# Editing a minibinder against a PAS domain-containing protein from Eubacteriales

Target sequence: MNDRLFCQIIDFFPYPIAIFTPQYNITLVNRAFETEIRRYALDPGNEAIRILLYKITDMQLATGVTRVFAGDTFFLEDLKNPFAMFSGITKQSATQPDRFHKAVIFPLSADNKRITHGVIVFMP

Starting binder sequence: ESFFSLLFRFFLADDDDDDDDELEEGFLSLGFSSETIREAFSRRKIALETGSPEAAESLISFLLRAQ

Structure prediction before any mutation:
Amino acid sequence: MNDRLFCQIIDFFPYPIAIFTPQYNITLVNRAFETEIRRYALDPGNEAIRILLYKITDMQLATGVTRVFAGDTFFLEDLKNPFAMFSGITKQSATQPDRFHKAVIFPLSADNKRITHGVIVFMP
Amino acid sequence: ESFFSLLFRFFLADDDDDDDDELEEGFLSLGFSSETIREAFSRRKIALETGSPEAAESLISFLLRAQ
Repeated sequence: MNDRLFCQIIDFFPYPIAIFTPQYNITLVNRAFETEIRRYALDPGNEAIRILLYKITDMQLATGVTRVFAGDTFFLEDLKNPFAMFSGITKQSATQPDRFHKAVIFPLSADNKRITHGVIVFMP
Repeated sequence: ESFFSLLFRFFLADDDDDDDDELEEGFLSLGFSSETIREAFSRRKIALETGSPEAAESLISFLLRAQ
């Protein structure tokens, strides 16, 4: 029942949300994330989305997505092209300004025992 | 604890008195009033009972405006 409320509510959340595993598979995104991805992808299709660590050039972002599984929360600012780390993104950023320059990365425990996921929320 | 982390815990929590006490403390530490917290719990109960997309939207909109 709580999972159903959670799924309903994240699609009304105005900021892009992605939830990822320690293997960097994206297991859940909200509508705001899907909308933003369409600005950068030619044809994202229905393929699974991953975080591609080798594409991350911002050190704070790299630290956040890796160290979140140690239980830390990260407040990131002044991000440039933060969506480039997701699989399937094409380079359209030269003609469109970045809309999201901040992020929060925090851990999530699905079983209340250990950290099972990381969450990233993008903000203007 | 960040506002978003607290929100995720709030939306995922079981209806358990101990969880609700911890969530209330989290909201208080972020500067929310007791009245706002009570309203948030009331709106969550309605959303859970009805399964209504409108109730879920109302809840998240309320919390974001209160931030």

All structures and outcomes here are computed predictions, and none has been tested in the laboratory.

Mutant 1. D14Q ranked worse than the starting design, which remained the parent sequence. D14, in a binder loop, had formed a hydrogen bond with the target's N2, and with glutamine there the binder could not be placed reliably. Glutamine can also form hydrogen bonds, but it is longer and uncharged, so the reach or charge of aspartate may have mattered.

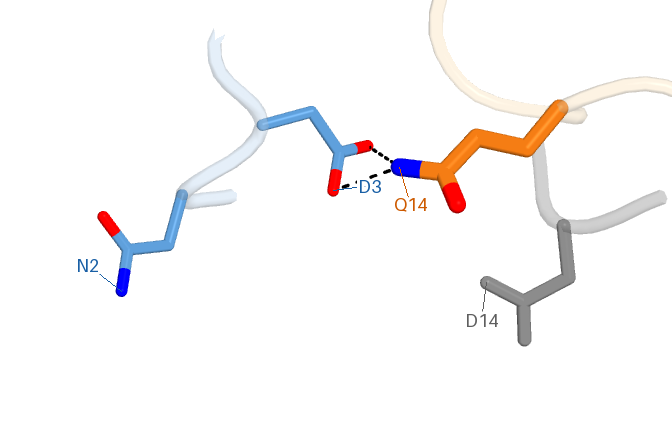
D14Q beside target N2 and D3, with the old side chain gray, the new one orange and the target's residues blue. These views use one predicted model apiece and draw its polar contacts as dashes; the text follows the consensus of the predictions, so the two can differ.

Mutant 2. D15H+L64Y was strongly disfavored by the calculation. The binder's loop residue D15 had no lasting contact with the target, whereas L64, in its fourth helix, had rested against target P14. The mutant's binding arrangement was uncertain. Either the loss of a loop charge or the larger, more polar ring at position 64 could have been responsible.

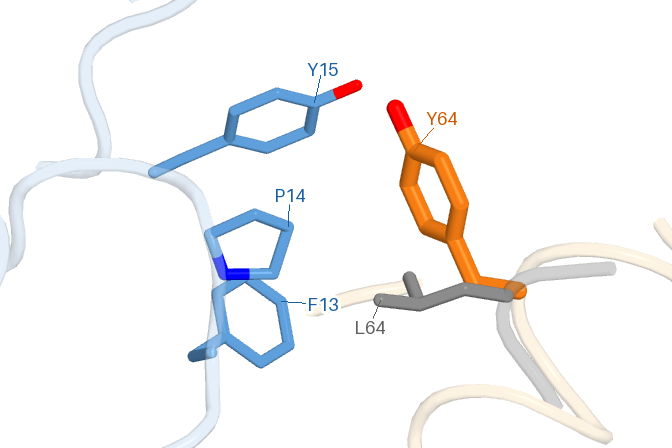
L64Y near target F13, P14 and Y15, with the mutant laid onto the earlier design's pose.

Mutant 3. F4L ranked far worse than the parent sequence. F4, in the binder's first helix, had sat among target F13, Y15, V104, F106 and M123, a hydrophobic group rich in aromatic rings. With leucine, no dependable complex emerged. Leucine is hydrophobic too, which suggests that this site also called for the size and flat face of phenylalanine.

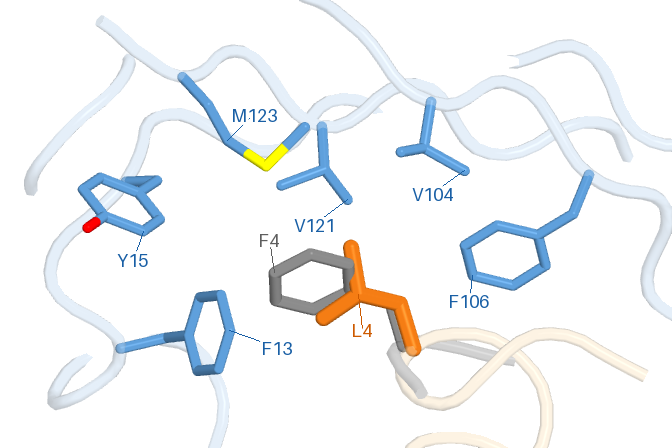
F4L among target F13, Y15, V104, F106, V121 and M123.

Mutant 4. F8Y was far inferior by the score. The binder's F8, one helical turn beyond F4, had reached F6 on a target helix and I17, F106 and V119 on the target's strands. Tyrosine adds only a hydroxyl, yet the binder's position became doubtful. These nonpolar neighbors probably offered that group neither room nor a hydrogen-bonding partner.

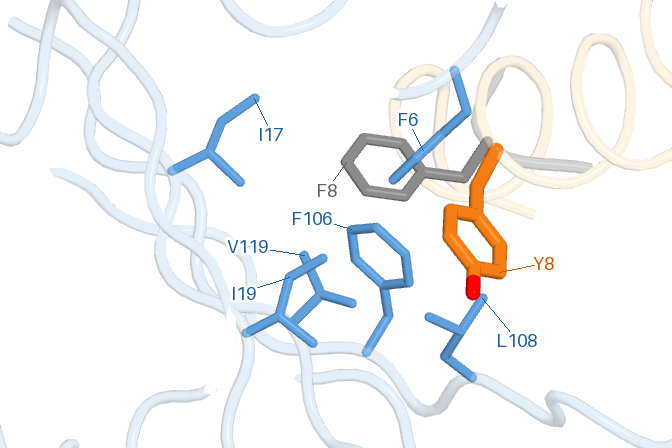
F8Y near target F6, I17, I19, F106, L108 and V119, with the mutant overlaid on the earlier design's pose.

Mutant 5. The calculation strongly disfavored F4E. This edit put a carboxylate where the binder's ring had met target F13, Y15, V104, F106 and M123, and it left no convincing bound structure. Burying a charge is costly because it must give up its surrounding water, and that cost likely came on top of losing the ring.

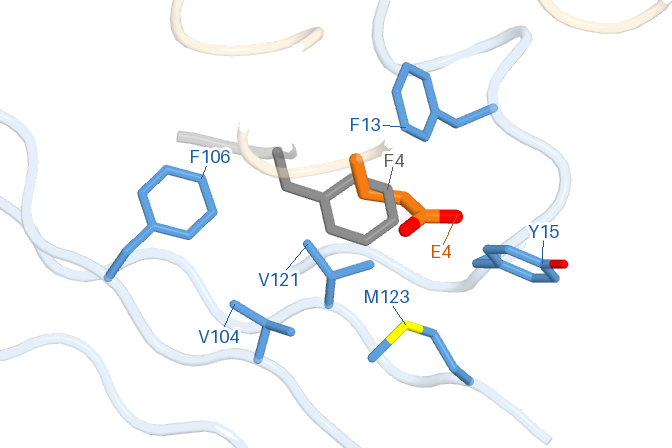
F4E surrounded by target F13, Y15, V104, F106, V121 and M123.

Mutant 6. F8W ranked far below the parent sequence. Tryptophan kept the aromatic character of the binder residue that had touched target F6, I17, F106 and V119, but the complex could not be modelled with confidence. Together with F8Y, this pointed to a snug site with little tolerance for a larger or partly polar ring.

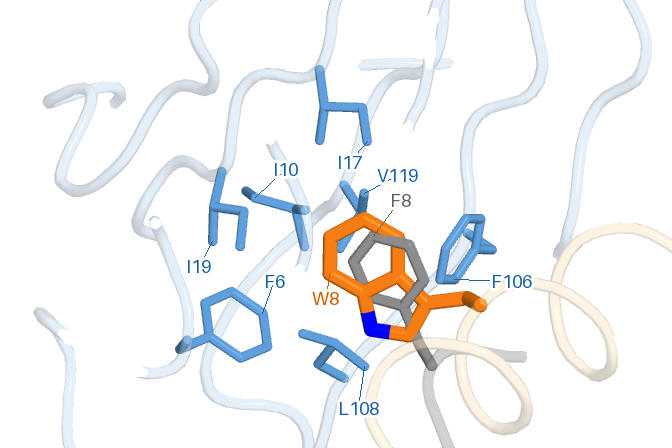
F8W with target F6, I10, I17, I19, F106, L108 and V119.

Mutant 7. S2N was favored by the calculation and became the parent sequence. In the loop before the binder's first helix, asparagine lay against target F75, just as serine had. Elsewhere, binder F8 gained a contact with target I19, while binder L7 and R44 lost theirs with target F13 and L5, respectively. The amide may have suited the F75 ring or subtly repositioned the helix, but the contacts gave no clear explanation.

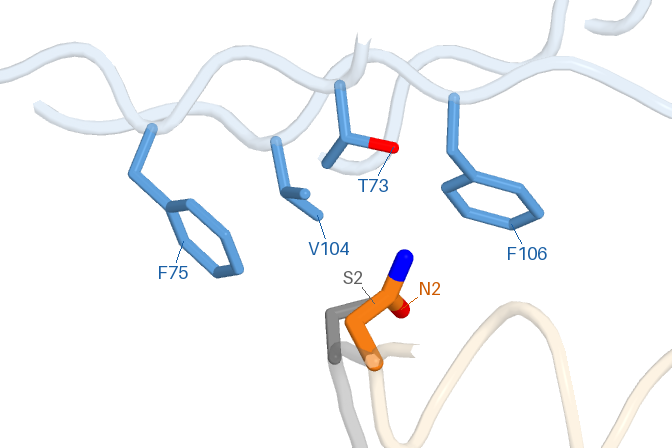
S2N near target T73, F75, V104 and F106.

Mutant 8. L64F ranked better and was carried forward alongside S2N. In the parent sequence, binder L64 had touched target F13 and P14. Phenylalanine engaged only F13, and binder R44 regained its contact with target L5. One plausible reading is that two aromatic rings fitted together well enough to outweigh the lost proline contact.

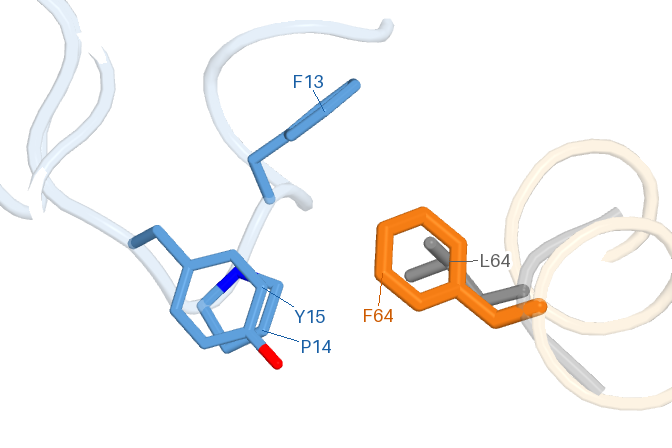
L64F beside target F13, P14 and Y15.

Mutant 9. F4W+L7Y proved far inferior by the score. Binder F4 had been enclosed by target F13, Y15, V104, F106, V121 and M123, while binder L7 had only grazed F13. Enlarging both left the binding arrangement unresolved. Tryptophan may have crowded an already filled site, although the tyrosine's share of the damage could not be separated out.

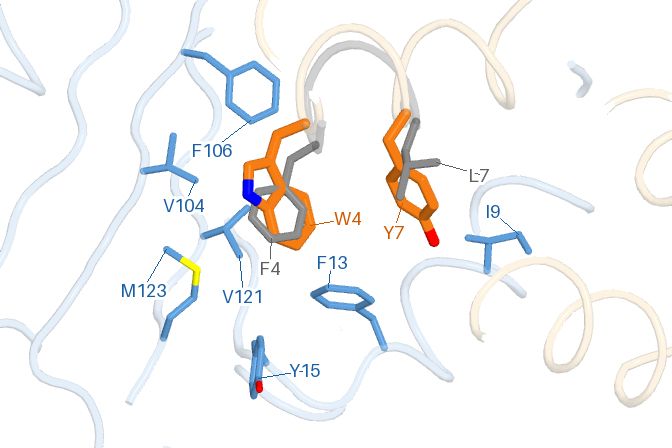
F4W+L7Y with target I9, F13, Y15, V104, F106, V121 and M123.

Mutant 10. F11L was disfavored by the calculation. At this position in the binder's first helix, leucine kept both of phenylalanine's partners, target F6 and I9. Binder F8 gained target F13, and binder A13 made a backbone hydrogen bond with target N2, but binder R44 lost target L5. The smaller side chain may have covered the target helix less fully: touching the same residues need not mean fitting them equally well.

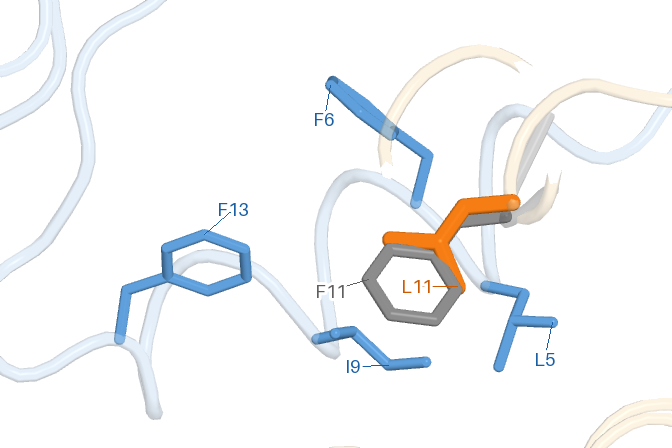
F11L beside target L5, F6, I9 and F13.

Mutant 11. L48W+P53V ranked worse than the parent sequence. In the binder's third helix, L48 had leaned on target L5, whereas tryptophan met M1 instead. In its fourth helix, P53 had brushed target Q8 and F12, and valine settled against F12. Binder F8 gained target F13, but binder R44 and L59 lost target L5 and I9, respectively, and the backbone hydrogen bond from binder G51 to target Q8 disappeared. The pair seemed to loosen the fit along the target helix, though neither edit could be singled out.

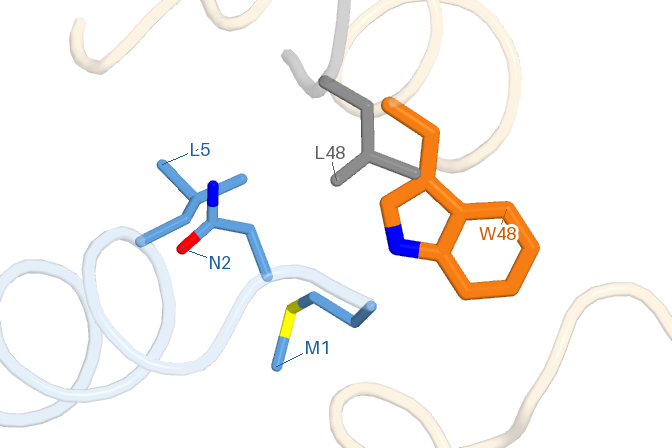
L48W near target M1, N2 and L5.

Mutant 12. By the score, L48W+F64Y was far inferior. The replaced binder residues had contacted target L5 and F13, respectively, and the mutant had no trustworthy placement. L48W had been compatible with a defined complex in mutant 11, and Y64 had also appeared in mutant 2. This cast suspicion on the tyrosine hydroxyl, but that edit was never made alone.

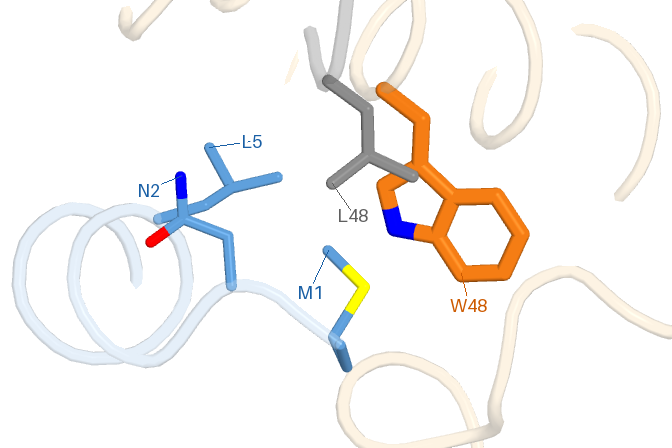
L48W shown with target M1, N2 and L5.

Mutant 13. F8L ranked far worse. In the parent sequence, the binder's F8 ring had contacted target F6, I17, F106, L108 and V119, and leucine gave no secure binding arrangement. With a smaller side chain faring as poorly as the two larger ones, the site appeared to select for the particular shape and nonpolar surface of phenylalanine.

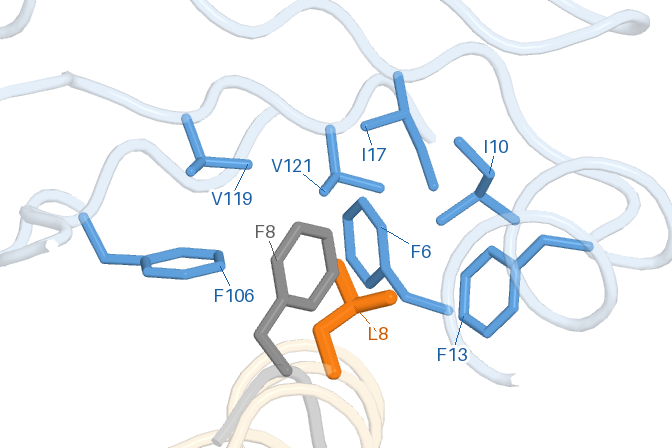
F8L among target F6, I10, F13, I17, F106, V119 and V121.

Mutant 14. L7Q+L59S was heavily disfavored by the calculation. Binder L7 had made only glancing contact with target F13, and binder L59, in the fourth helix, had lain against target I9. With both leucines turned polar, it was unclear where the binder sat. The pair may have removed useful hydrophobic surface or weakened the packing between the binder's own helices.

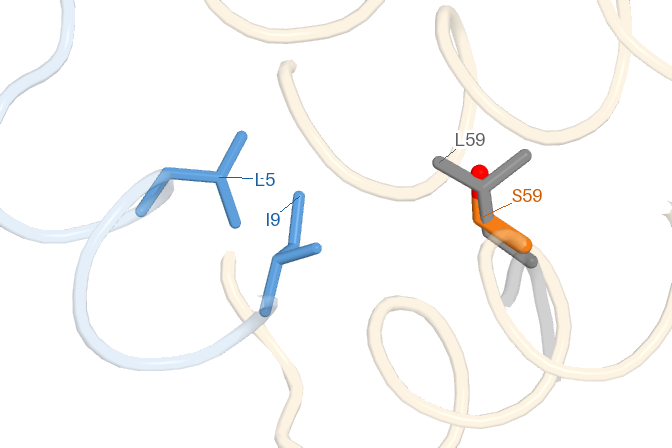
L59S near target L5 and I9.

Mutant 15. F11Y+E57P ranked far below the parent sequence. Binder F11 had covered target F6 and I9, and binder E57 had rested on target F12. No reliable complex was predicted after the edits. Tyrosine brought a hydroxyl to a nonpolar patch, while proline, lacking a backbone NH, could have distorted the binder's fourth helix. Either might have been enough.

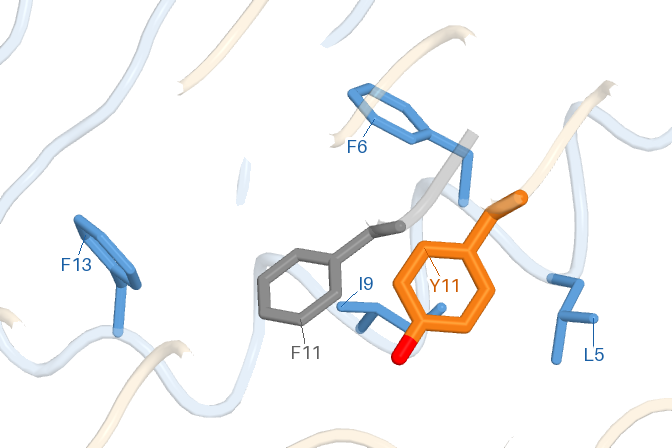
F11Y beside target L5, F6, I9 and F13.

Mutant 16. F8W+F64M was far inferior by the score. It replaced the binder ring that met target F6, I17, F106, L108 and V119, as well as the one against target F13, and the binder's placement became uncertain. F8W alone had done the same in an earlier background, so this mutant said little about methionine at position 64.

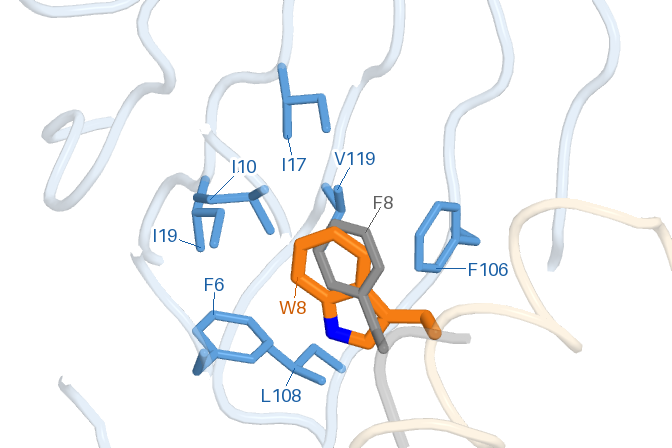
F8W among target F6, I10, I17, I19, F106, L108 and V119.

Mutant 17. The calculation strongly disfavored F8W+L12E. Binder L12, in the first helix, had touched target M1, F6 and L108, and its backbone had formed a hydrogen bond with that of target N2. The mutant yielded no credible bound structure. Glutamate seemed a poor match for those hydrophobic side chains, but tryptophan in the F8 site could have explained the outcome by itself.

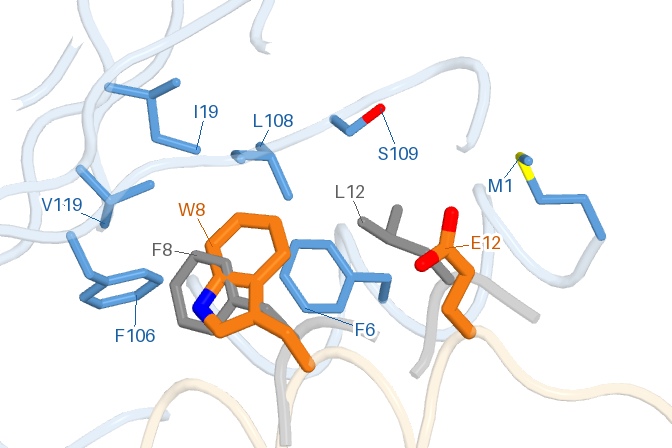
F8W+L12E with target M1, F6, I19, F106, L108, S109 and V119.

Mutant 18. L12F+D14N ranked far worse than the parent sequence. Binder L12 had nestled against target M1, F6 and L108, and both it and binder D14 had formed hydrogen bonds with the backbone of target N2. The new complex was poorly defined. A bulkier ring may have crowded this corner, or removing the aspartate's charge may have mattered, as suspected for D14Q.

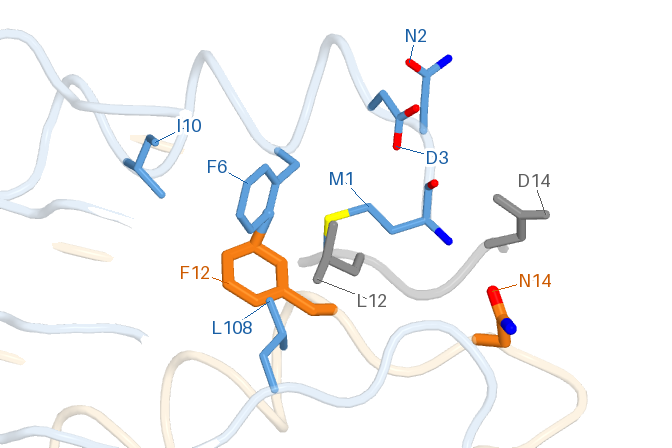
L12F+D14N near target M1, N2, D3, F6, I10 and L108.

Mutant 19. A47V+I60V was superior by the score, and both edits were kept. In the binder's third helix, A47 had hardly reached target L5, whereas valine pressed against it. In the fourth helix, shortening I60 to valine preserved contact with target F12 and F13 but gave up I9. Binder F8 gained target I10, binder R44 and L48 lost target L5, and binder G51 lost its backbone hydrogen bond to target Q8. Adding bulk in one place and trimming it in another may have seated the binder better, but neither edit could be credited alone.

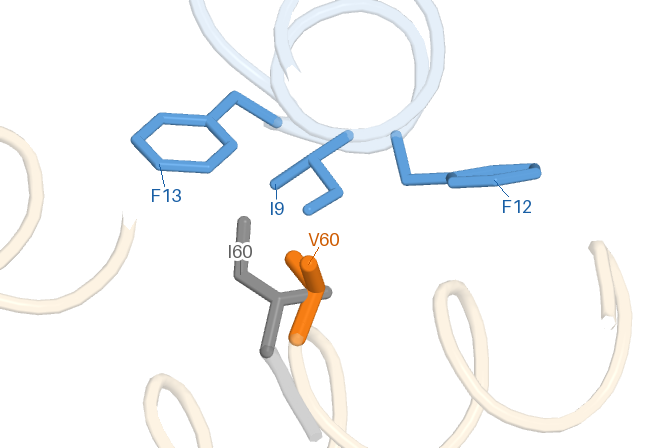
I60V beside target I9, F12 and F13.

The best design overall carried S2N+A47V+I60V+L64F. It ranked far better than the starting design, and its interface was predicted with confidence.

Final binder sequence: ENFFSLLFRFFLADDDDDDDDELEEGFLSLGFSSETIREAFSRRKIVLETGSPEAAESLVSFLFRAQ

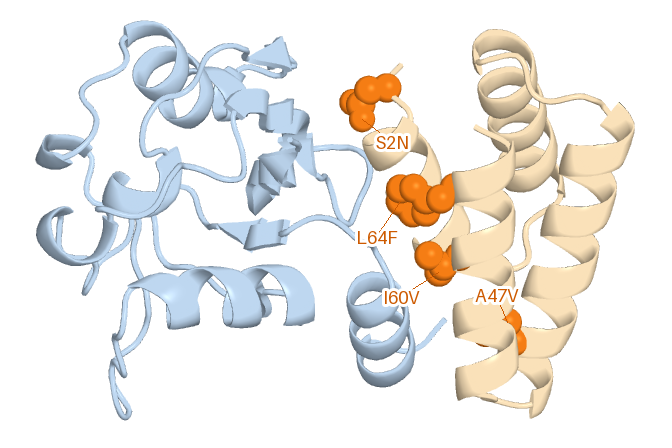
The whole final complex, with the target pale blue, the binder pale orange and the side chains that differ from the start as orange spheres.

For this target, the predictions favored a largely hydrophobic interface built around two phenylalanines in the binder's first helix. In the final model, F4 sat among target F13, Y15, V104, F106, V121 and M123, and F8 among target F6, I10, I17, I19, F106, L108 and V119. Every replacement tried at either position was strongly disfavored. Binder F11, over target M1, F6, I9 and F13, was also preferred to leucine. Binder L12 against target F6 and L7 against target F13 appeared best left as leucines, though they were changed only in paired edits.

There was more room for improvement around that core. The predictions favored asparagine at binder position 2 against target F75, and phenylalanine at 64, which ended up beside target F13, P14 and Y15. They also favored, as a pair, compact valines at binder position 47 against target L5 and at 60 against target F12 and F13.

The predictions argued against shrinking, enlarging or adding polarity to binder F4 and F8, and against replacing binder D14, even though its hydrogen bond was not evident in the final model. On the weaker evidence of paired edits, they also discouraged tryptophan at binder position 48, tyrosine at 11 or 64, serine at 59 and proline at 57.